# Walking a nanobody across the face of a DUF6916 domain

The target is a bacterial DUF6916 domain-containing protein, and the binder is a nanobody, a single antibody domain that reaches its partner mainly through three loops, CDR1 to CDR3. "DUF" marks a domain of unknown function.

Target sequence: MLDTVKRKDFAKHLKETFHVQADLPEPLAFKLIEVNKLGSKKKKGEKGRRPFSVIFRGPADRILPQRIYQVSHKKMGTFDLFLVPVGQDAHGIQYEALFT

Starting binder sequence: QVQLVESGGGLVQAGDSLRLSCAASGRNFSDYIYGWFRQALGKEREFVAVIDLIVDRTYYTDSVKGRFTISRDNAKNTVYLQMNSLKPEDTAVYYCARDRGGFTANPVSEKEYAYWGQGTQVTVSS

The predicted pose of the binder on its target:
């Protein structure tokens, strides 16, 4: 699944809710707030997909530790994603997932 | 087709430093993701530090943040792990690994790594 996913697949779900299983009775609601191109424009050793990252916003009352989490979305299904807390603001905690 | 050779392990006392090296053979050294993993006796192998040379990102397991630093020397095709303020719980066999060369979203998962060194023992006495 994630081996073939592209930045565009995430980009069409901007502002949509993803559910993150964090060893709690209910999954946490994360909002996809950014989809970013990464890396140089030159590709090396690999053809096809350019590196990209996505930023989720999670609840403000809890900072999840960096970890691989089971993440689900109504259209994209269920997959494992390494999420790293990278910031916070009044709306919540930002988490980065890197596709590289 | 790639060979990874670790060196620099040994027996040290708590508080000491060690620098591990991982010499990688093959071409296109900087097109890959490299990781250090460790396995303590009786435990599953765990990620320690990852360096993604493609996008210049590093990740560390929480127990080593601030103490360990992953780095590289492109001219020598070598990845390093500088381990400072060593603790007895850092005792393990340390493995260098390189990813399979495809895209991944889980660079800290050992399942993404196709090539592994033989390991180097680090023992930290109290």
């Amino acid at each position: 699944m994630l081996d073939t996913v592209k930045r565009k697949d995430f980009a069409k779900h901007l502002k949509e809710t993803f559910h993150v299983q964090a060893d709690l009775p209910e999954p946490l609601a994360f909002k996809l707030i950014e989809v970013n191109k990464l890396g140089s424009k030159k590709k090396k050793g690999e053809k096809g997909r350019r590196p990209f990252s996505v930023i989720f916003r999670g609840p403000a009352d809890r900072i999840l530790p960096q970890r691989i989490y089971q993440v689900s979305h109504k259209k994209m299904g269920t997959f494992d994603l390494f999420l790293v807390p990278v910031g916070q603001d009044a709306h919540g905690i930002q988490y980065e997932a890197l596709f590289t | 087709q790639v060979q990874l050779v670790e060196s620099g392990g040994g027996l040290v006392q708590a508080g000491d430093s060690l620098r591990l090296s991982c010499a990688a053979s093959g071409r296109n050294f900087s097109d890959y993701i490299y990781g250090w993993f460790r396995q303590a006796l009786g435990k599953e192998r765990e990620f320690v530090a990852v360096i993604d040379l493609i996008v210049d990102r590093t990740y560390y397991t929480d127990s080593v943040k601030g103490r360990f630093t992953i780095s590289r020397d492109n001219a020598k095709n070598t990845v390093y792990l500088q381990m400072n303020s060593l603790k007895p719980e850092d005792t393990a066999v340390y493995y260098c690994a390189r990813d399979r060369g495809g895209f991944t979203a889980n660079p800290v998962s050992e399942k993404e790594y196709a090539y592994w060194g033989q390991g180097t023992q680090v023992t930290v006495s109290s």

Residues are numbered sequentially along each chain as shown. The structures here are computed, not measured, and so is every verdict on binding, which rests on how a structure prediction model scored the interface. Whether any of these designs binds in reality is unknown.

In its modelled pose, the starting design lay on the target with CDR2 and CDR3. From CDR2, binder D52 hydrogen-bonded to target T100 and packed on it, V55 packed on target P51 and L98, R57 formed a salt bridge with target E96, and Y59 covered target F82, V84 and L98. Next to that loop, the backbone of framework residue Y60 hydrogen-bonded to target Q66.

CDR3 covered the rest. Binder F103 packed on target R49 and T100, T104 paired backbone to backbone with T100, and A105 sat on F99. Binder N106 hydrogen-bonded through its side chain to the backbone of target D80 and F82, while P107 and V108 packed on the greasy surface around F82 and I68.

So the target offers a hydrophobic patch edged by charged and polar groups. Each candidate below changes one or two binder residues of the working design, meaning the best design so far.

## 1. D31E and G102Y

With D31E (CDR1) and G102Y (CDR3) in place, predicted binding fell by a large margin, and the working design stayed as it was. D31 had no steady contact with the target, and G102 only grazed target T100. The model could not place the new candidate with confidence, so there are no new contacts to compare. D31E keeps the negative charge, whereas G102Y puts a large ring where there was no side chain. That bulk may be the trouble, but the two changes were not separated.

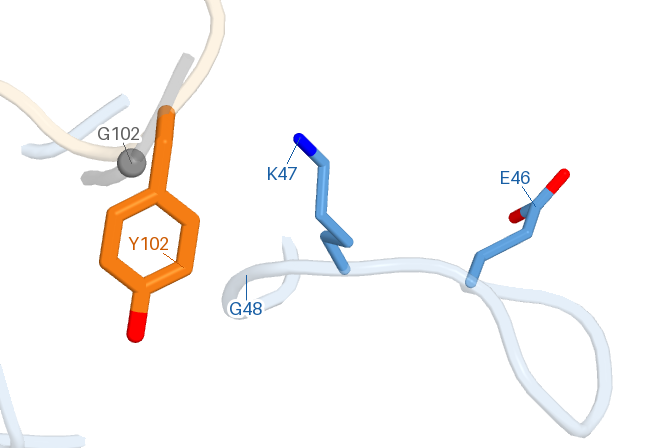
Close-up of G102Y near target residues E46, K47 and G48, with the old side chain in gray, the new one in orange and the target's residues in blue. Here and below, any dashes link polar atoms that lie close in one sampled model; the text counts only contacts that most of the models share.

## 2. F103Y and V108A

The model suggests that F103Y and V108A, both in CDR3, leave affinity for the target far lower than before. Neither was kept. In the working design, F103 packed on target R49 and T100, and V108 on target I68 and F82. The candidate had no reliable pose. V108A trims a hydrophobic side chain that faced a hydrophobic surface, which may have cost contact, though F103Y could share the blame.

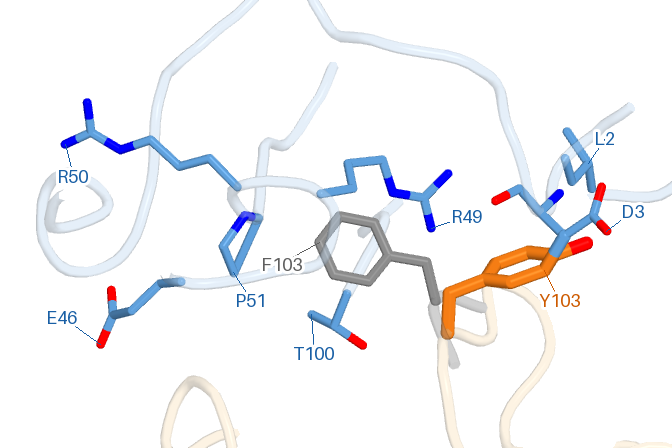
Close-up of F103Y, with target residues including D3, R49, P51 and T100.

## 3. G101H

Predicted engagement of the target by the G101H variant waned, though not drastically, and G101 was retained. This CDR3 position had no steady contact with the target, and histidine made none either. Nearby, binder V55 picked up packing on target T100, and F103 on target G48. The contacts therefore don't explain the drop. One possibility is that a bulky side chain suits this stretch of the loop less well than glycine.

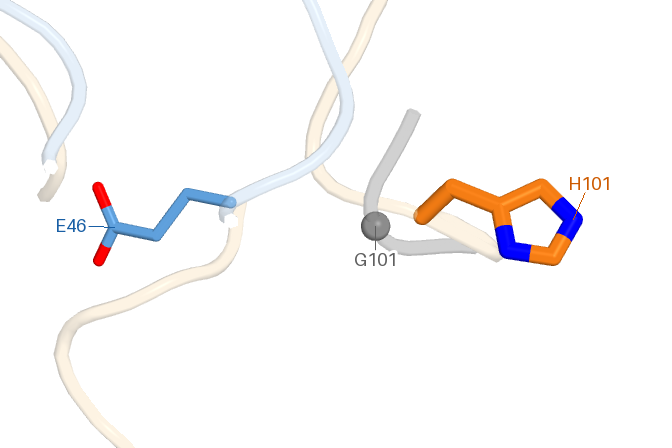
Close-up of G101H, with target residue E46.

## 4. A105D

Binding was evaluated computationally for A105D, a single CDR3 change, which hurt it badly. The working design kept its alanine. A105 packed on target F99, a large aromatic residue. Once aspartate replaced it, the predicted pose was no longer trustworthy. A likely reason is that a charged group is poorly suited to a spot facing a hydrophobic ring.

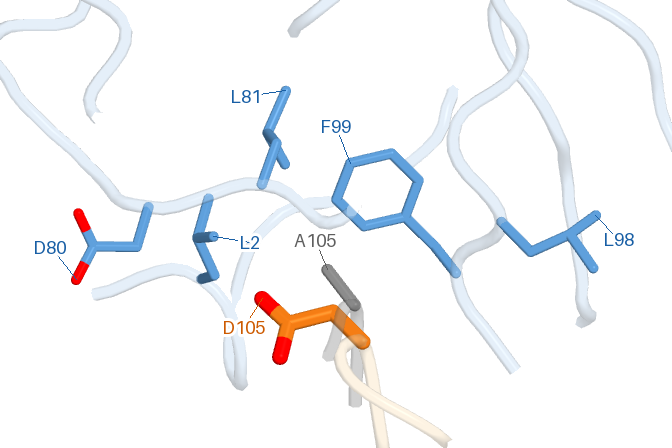
Close-up of A105D, with target residues L2, D80, L81, L98 and F99.

## 5. G101H and A105K

G101H combined with A105K is worth a look, because the pair is predicted to impair binding to the target severely. The working design again went forward unchanged. G101 had no steady contact to lose, while A105 packed on target F99. No dependable pose emerged for the candidate. G101H alone had brought a milder drop, so A105K may have added to the damage, perhaps because lysine, like aspartate, brings charge to a hydrophobic spot.

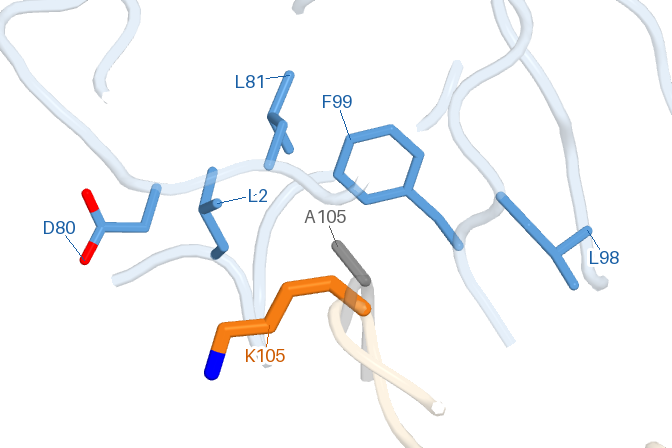
Close-up of A105K, with target residues L2, D80, L81, L98 and F99.

## 6. F103H and T104I

With F103H and T104I in place, two neighboring CDR3 changes, predicted binding rose, and the candidate became the working design. F103 had packed on target R49 and T100. H103 packed on target D3, G48 and R49 instead, and its side chain hydrogen-bonded to the backbone of R49. I104 kept the backbone pairing with target T100. Elsewhere, binder V55 gained packing on target L38 and T100, while D52 lost its packing on T100. The polar reach of histidine may have helped, but the two changes can't be credited separately.

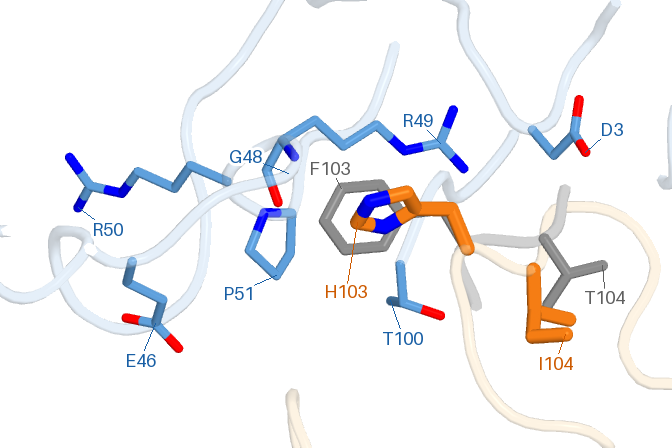
Close-up of F103H and T104I, with target residues including D3, G48, R49 and T100.

## 7. D52N

The model suggests that D52N, in CDR2, leaves affinity for the target far lower than before. D52 stayed. It hydrogen-bonded to target T100, and with asparagine there the model lost its confident placement of the binder. Asparagine is nearly the same size as aspartate but carries no charge, so the negative charge itself probably matters here.

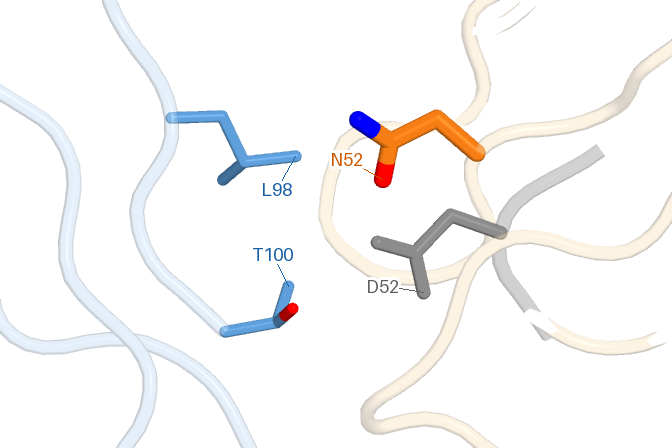
Close-up of D52N, with target residues L98 and T100.

## 8. V108I

Predicted engagement of the target by the V108I variant intensified, and this CDR3 change was carried forward. Valine had packed on target I68 and F82, and isoleucine packed on the same two residues. Its extra carbon probably fills the hydrophobic contact a little more fully.

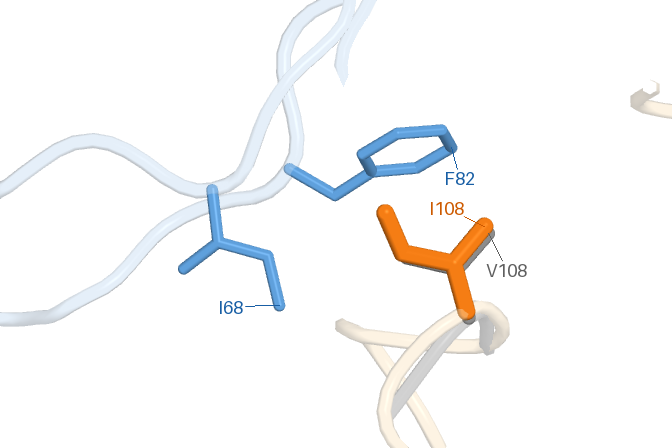
Close-up of V108I, with target residues I68 and F82.

## 9. N106K

Binding was evaluated in the model for N106K, in CDR3, which hurt it, and the asparagine was kept. N106 packed on target I68, and its side chain hydrogen-bonded to the backbone of target D80 and F82. K106 still packed on I68 and added packing on D80, but both hydrogen bonds were gone. Their loss is the likeliest reason for the drop. Placing a positive charge near an acidic residue did not make up for it.

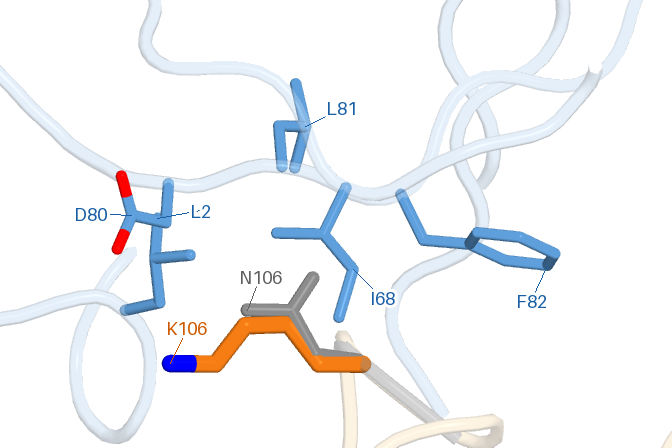
Close-up of N106K, with target residues L2, I68, D80, L81 and F82.

## 10. I33F and N106T

I33F (CDR1) with N106T (CDR3) is worth a look, because the pair is predicted to impair binding to the target severely. Both original residues stayed. I33 made only a slight contact with target T100, while N106 held the backbone of target D80 and F82. The candidate had no pose firm enough to read. Threonine is shorter than asparagine and lacks its amide, so it may not replace those hydrogen bonds, but I33F changed at the same time.

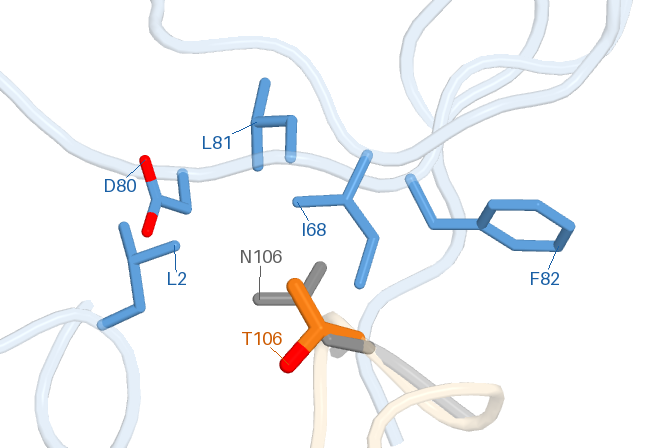
Close-up of N106T, with target residues L2, I68, D80, L81 and F82.

## 11. T58I and H103G

With T58I (CDR2) and H103G (CDR3) in place, predicted binding rose, and both changes joined the working design. The contacts don't show why. Residue 58 had no steady contact with the target before or after. H103 had packed on target D3, G48 and R49 and hydrogen-bonded to the backbone of R49, while G103 only brushed D3, R49 and T100. The gain came despite those losses, and it can't be assigned to either change.

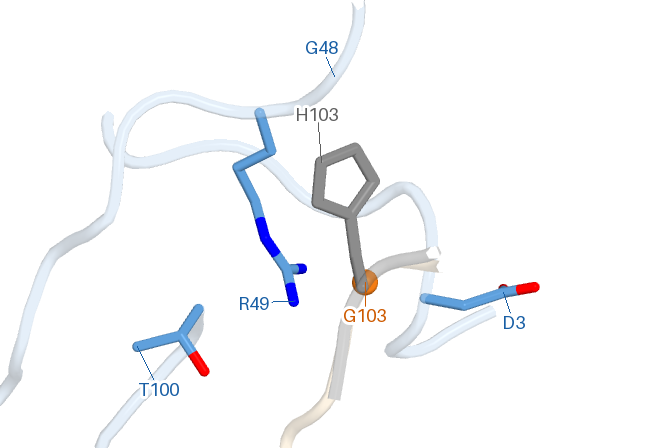
Close-up of H103G, with target residues D3, G48, R49 and T100.

## 12. G103Y and A105V

The model suggests that G103Y and A105V, both in CDR3, leave affinity for the target lower than before. Neither was adopted. Y103 packed on target D3, T4 and R49, where G103 had made only light contact. V105 packed on target L2 and F99, just as A105 had. More contact thus came with a weaker prediction. Added bulk may strain the loop, but the contacts alone can't show that.

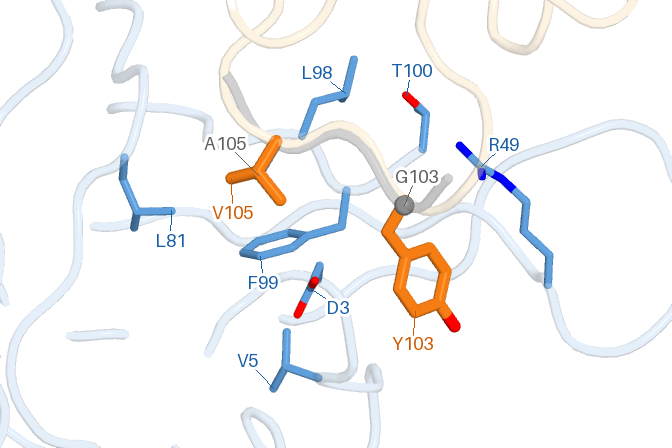
Close-up of G103Y and A105V, with target residues including D3, R49, L98 and F99.

## 13. R100L and P107V

Predicted engagement of the target by the variant with R100L and P107V, both in CDR3, waned sharply, so the working design was unchanged. R100 had lightly touched target D3, and L100 had no steady contact. V107 still packed on target F82, as P107 had. Y59 gained packing on target L98 and N106 on L81, while V55 lost T100. Removing a positive charge near acidic D3 may have hurt, but these modest shifts don't account for so large a fall.

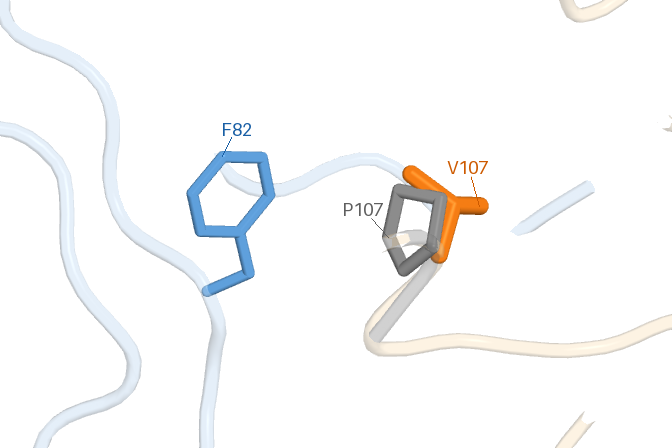
Close-up of P107V, with target residue F82.

## 14. I33D and R100K

Binding was evaluated computationally for I33D (CDR1) with R100K (CDR3), which hurt it badly. Neither change was kept. I33 made slight contact with target T100, and R100 with target D3. The model gave no pose it could stand behind. R100K preserves the positive charge, whereas I33D swaps a hydrophobic side chain for a charged one, so I33D looks the more disruptive. That remains an inference, since neither was tried alone.

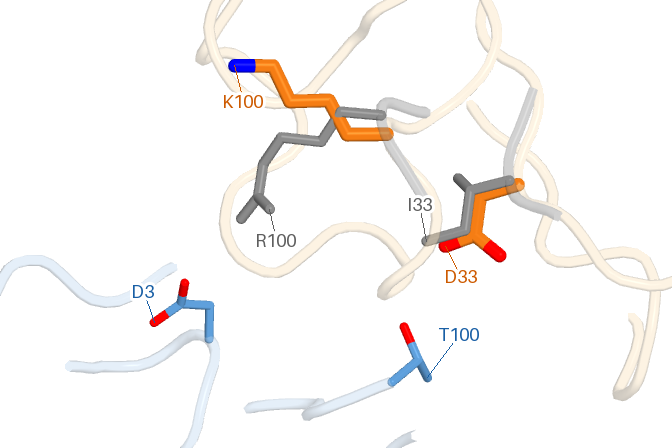
Close-up of R100K and I33D, the variant laid onto the earlier design's pose, with target residues D3 and T100.

## 15. I104V

I104V, a single CDR3 change, is worth a look, because it is predicted not to move binding to the target noticeably. The working design kept isoleucine. Both residues paired backbone to backbone with target T100, though the valine version lacked the backbone hydrogen bond to target R49. Valine and isoleucine are close in shape and greasiness, which fits the similar result.

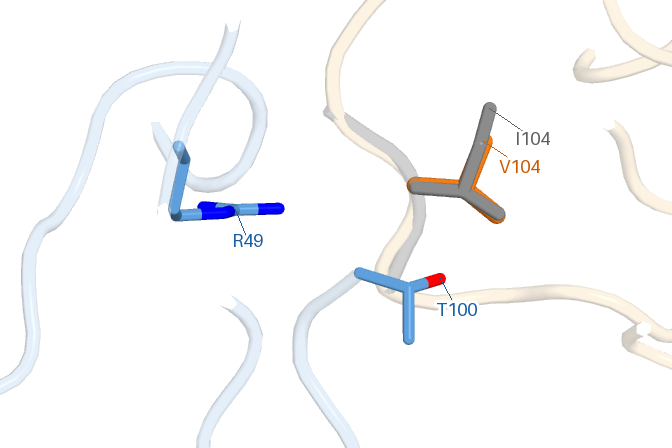
Close-up of I104V, with target residues R49 and T100.

## 16. I54L and Y59F

With I54L and Y59F in place, both in CDR2, predicted binding fell by a large margin, and the originals were retained. I54 had lightly touched target P51 and T100, and Y59 had packed on target F82 and V84. Neither L54 nor F59 kept a steady contact. Y59F removes only a hydroxyl, so that polar group may help hold the ring in place, but I54L could also have contributed.

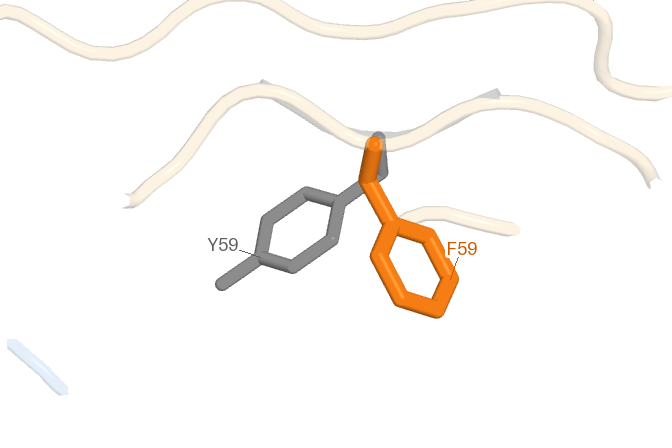
Close-up of Y59F, the old binder laid onto the new pose, with no target residue close enough to be drawn.

## 17. I33G and N106F

The model suggests that I33G (CDR1) and N106F (CDR3) leave affinity for the target far lower than before. The working design stood. I33 only grazed target T100, while N106 packed on target I68 and hydrogen-bonded to the backbone of D80 and F82. The candidate's pose was too uncertain to interpret. Phenylalanine's side chain cannot form those hydrogen bonds, which is a likely part of the cause, alongside the loss of the isoleucine side chain.

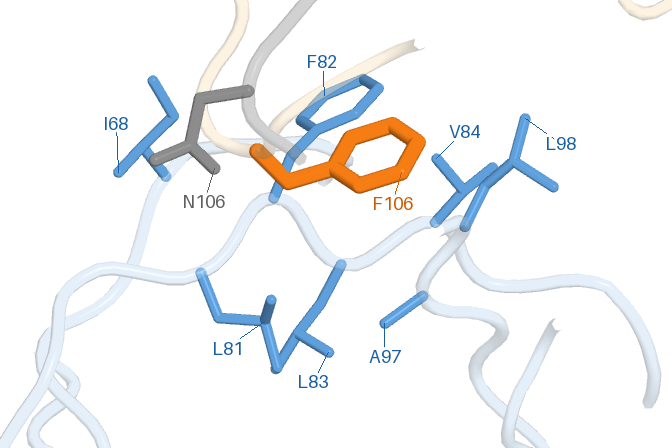
Close-up of N106F, the variant laid onto the earlier design's pose, with target residues including I68, F82, V84 and L98.

## 18. R100L and I108V

Predicted engagement of the target by the variant with R100L and I108V, both in CDR3, waned sharply, and neither change was kept. L100 lost the light touch on target D3. V108 packed on target I68 and F82, as I108 had. I54 gained packing on target T100, and Y59 on L98. The smaller valine may cost something, and so may the lost positive charge, but the contacts don't explain the size of the fall.

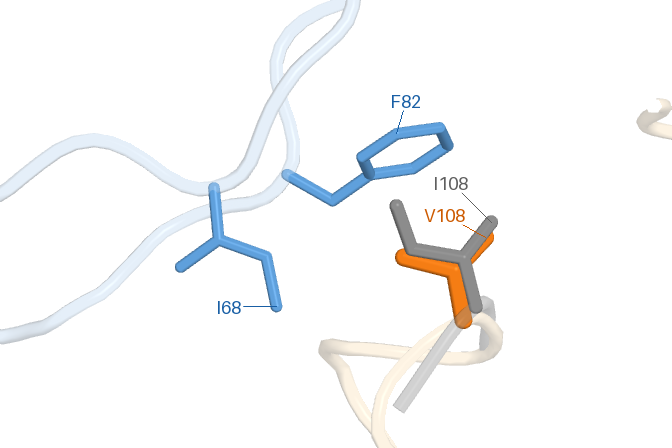
Close-up of I108V, with target residues I68 and F82.

## The design that came out ahead

The best design overall is the one that stood after T58I and H103G. It differs from the start by T58I, F103G, T104I and V108I, and its binding is predicted to be far better than the starting design's.

Final binder sequence: QVQLVESGGGLVQAGDSLRLSCAASGRNFSDYIYGWFRQALGKEREFVAVIDLIVDRIYYTDSVKGRFTISRDNAKNTVYLQMNSLKPEDTAVYYCARDRGGGIANPISEKEYAYWGQGTQVTVSS

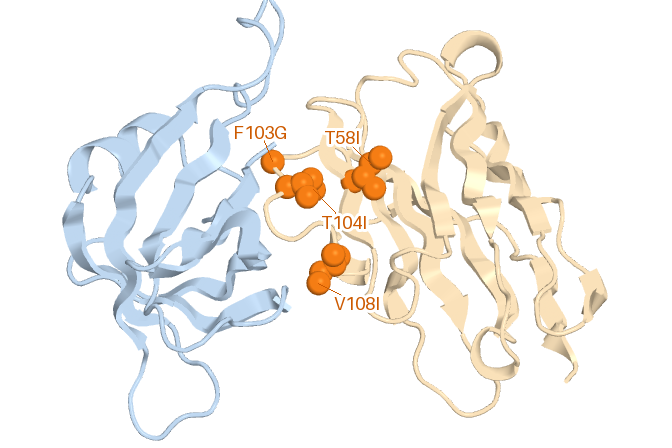
The whole final complex, with the target in pale blue, the binder in pale orange and the side chains that differ from the start as orange spheres.

## What this target wants from a binder

The predictions favor a binder that covers the hydrophobic patch and satisfies the polar groups around it. At position 108, facing target I68 and F82, they favor a full-sized aliphatic side chain. Isoleucine beat valine when tested alone, and both later and earlier swaps to something smaller fell, though always with a partner change. Position 105, against target L2 and F99, favors small, uncharged alanine. Aspartate alone was severely harmful, and lysine and valine also lost ground in pairs.

Two polar positions look demanding. D52, beside target T100, should keep its negative charge, since asparagine alone was very costly. N106 should keep a side chain that can hydrogen-bond to the backbone of target D80 and F82. Lysine alone lost those bonds and scored lower, and threonine and phenylalanine fell further in combination with changes at I33.

In CDR2, Y59 is best left as tyrosine, though its only test also changed I54. V55 on the hydrophobic patch and R57 facing target E96 were never varied, so their value is inferred from contacts alone.

Along the rest of CDR3, the predictions caution against bulk. Histidine at 101 lowered binding on its own, and tyrosine at 102 did so alongside D31E. Position 103 gives a useful warning: tyrosine lost twice in pairs, while glycine belongs to the best design despite touching little. More contact is not automatically better. At 104, isoleucine and valine look interchangeable, as long as the backbone pairing with target T100 remains.

Finally, I33, R100 and P107 are safest left alone. Every candidate that changed them fell sharply, but always with a second change, so their individual importance remains open.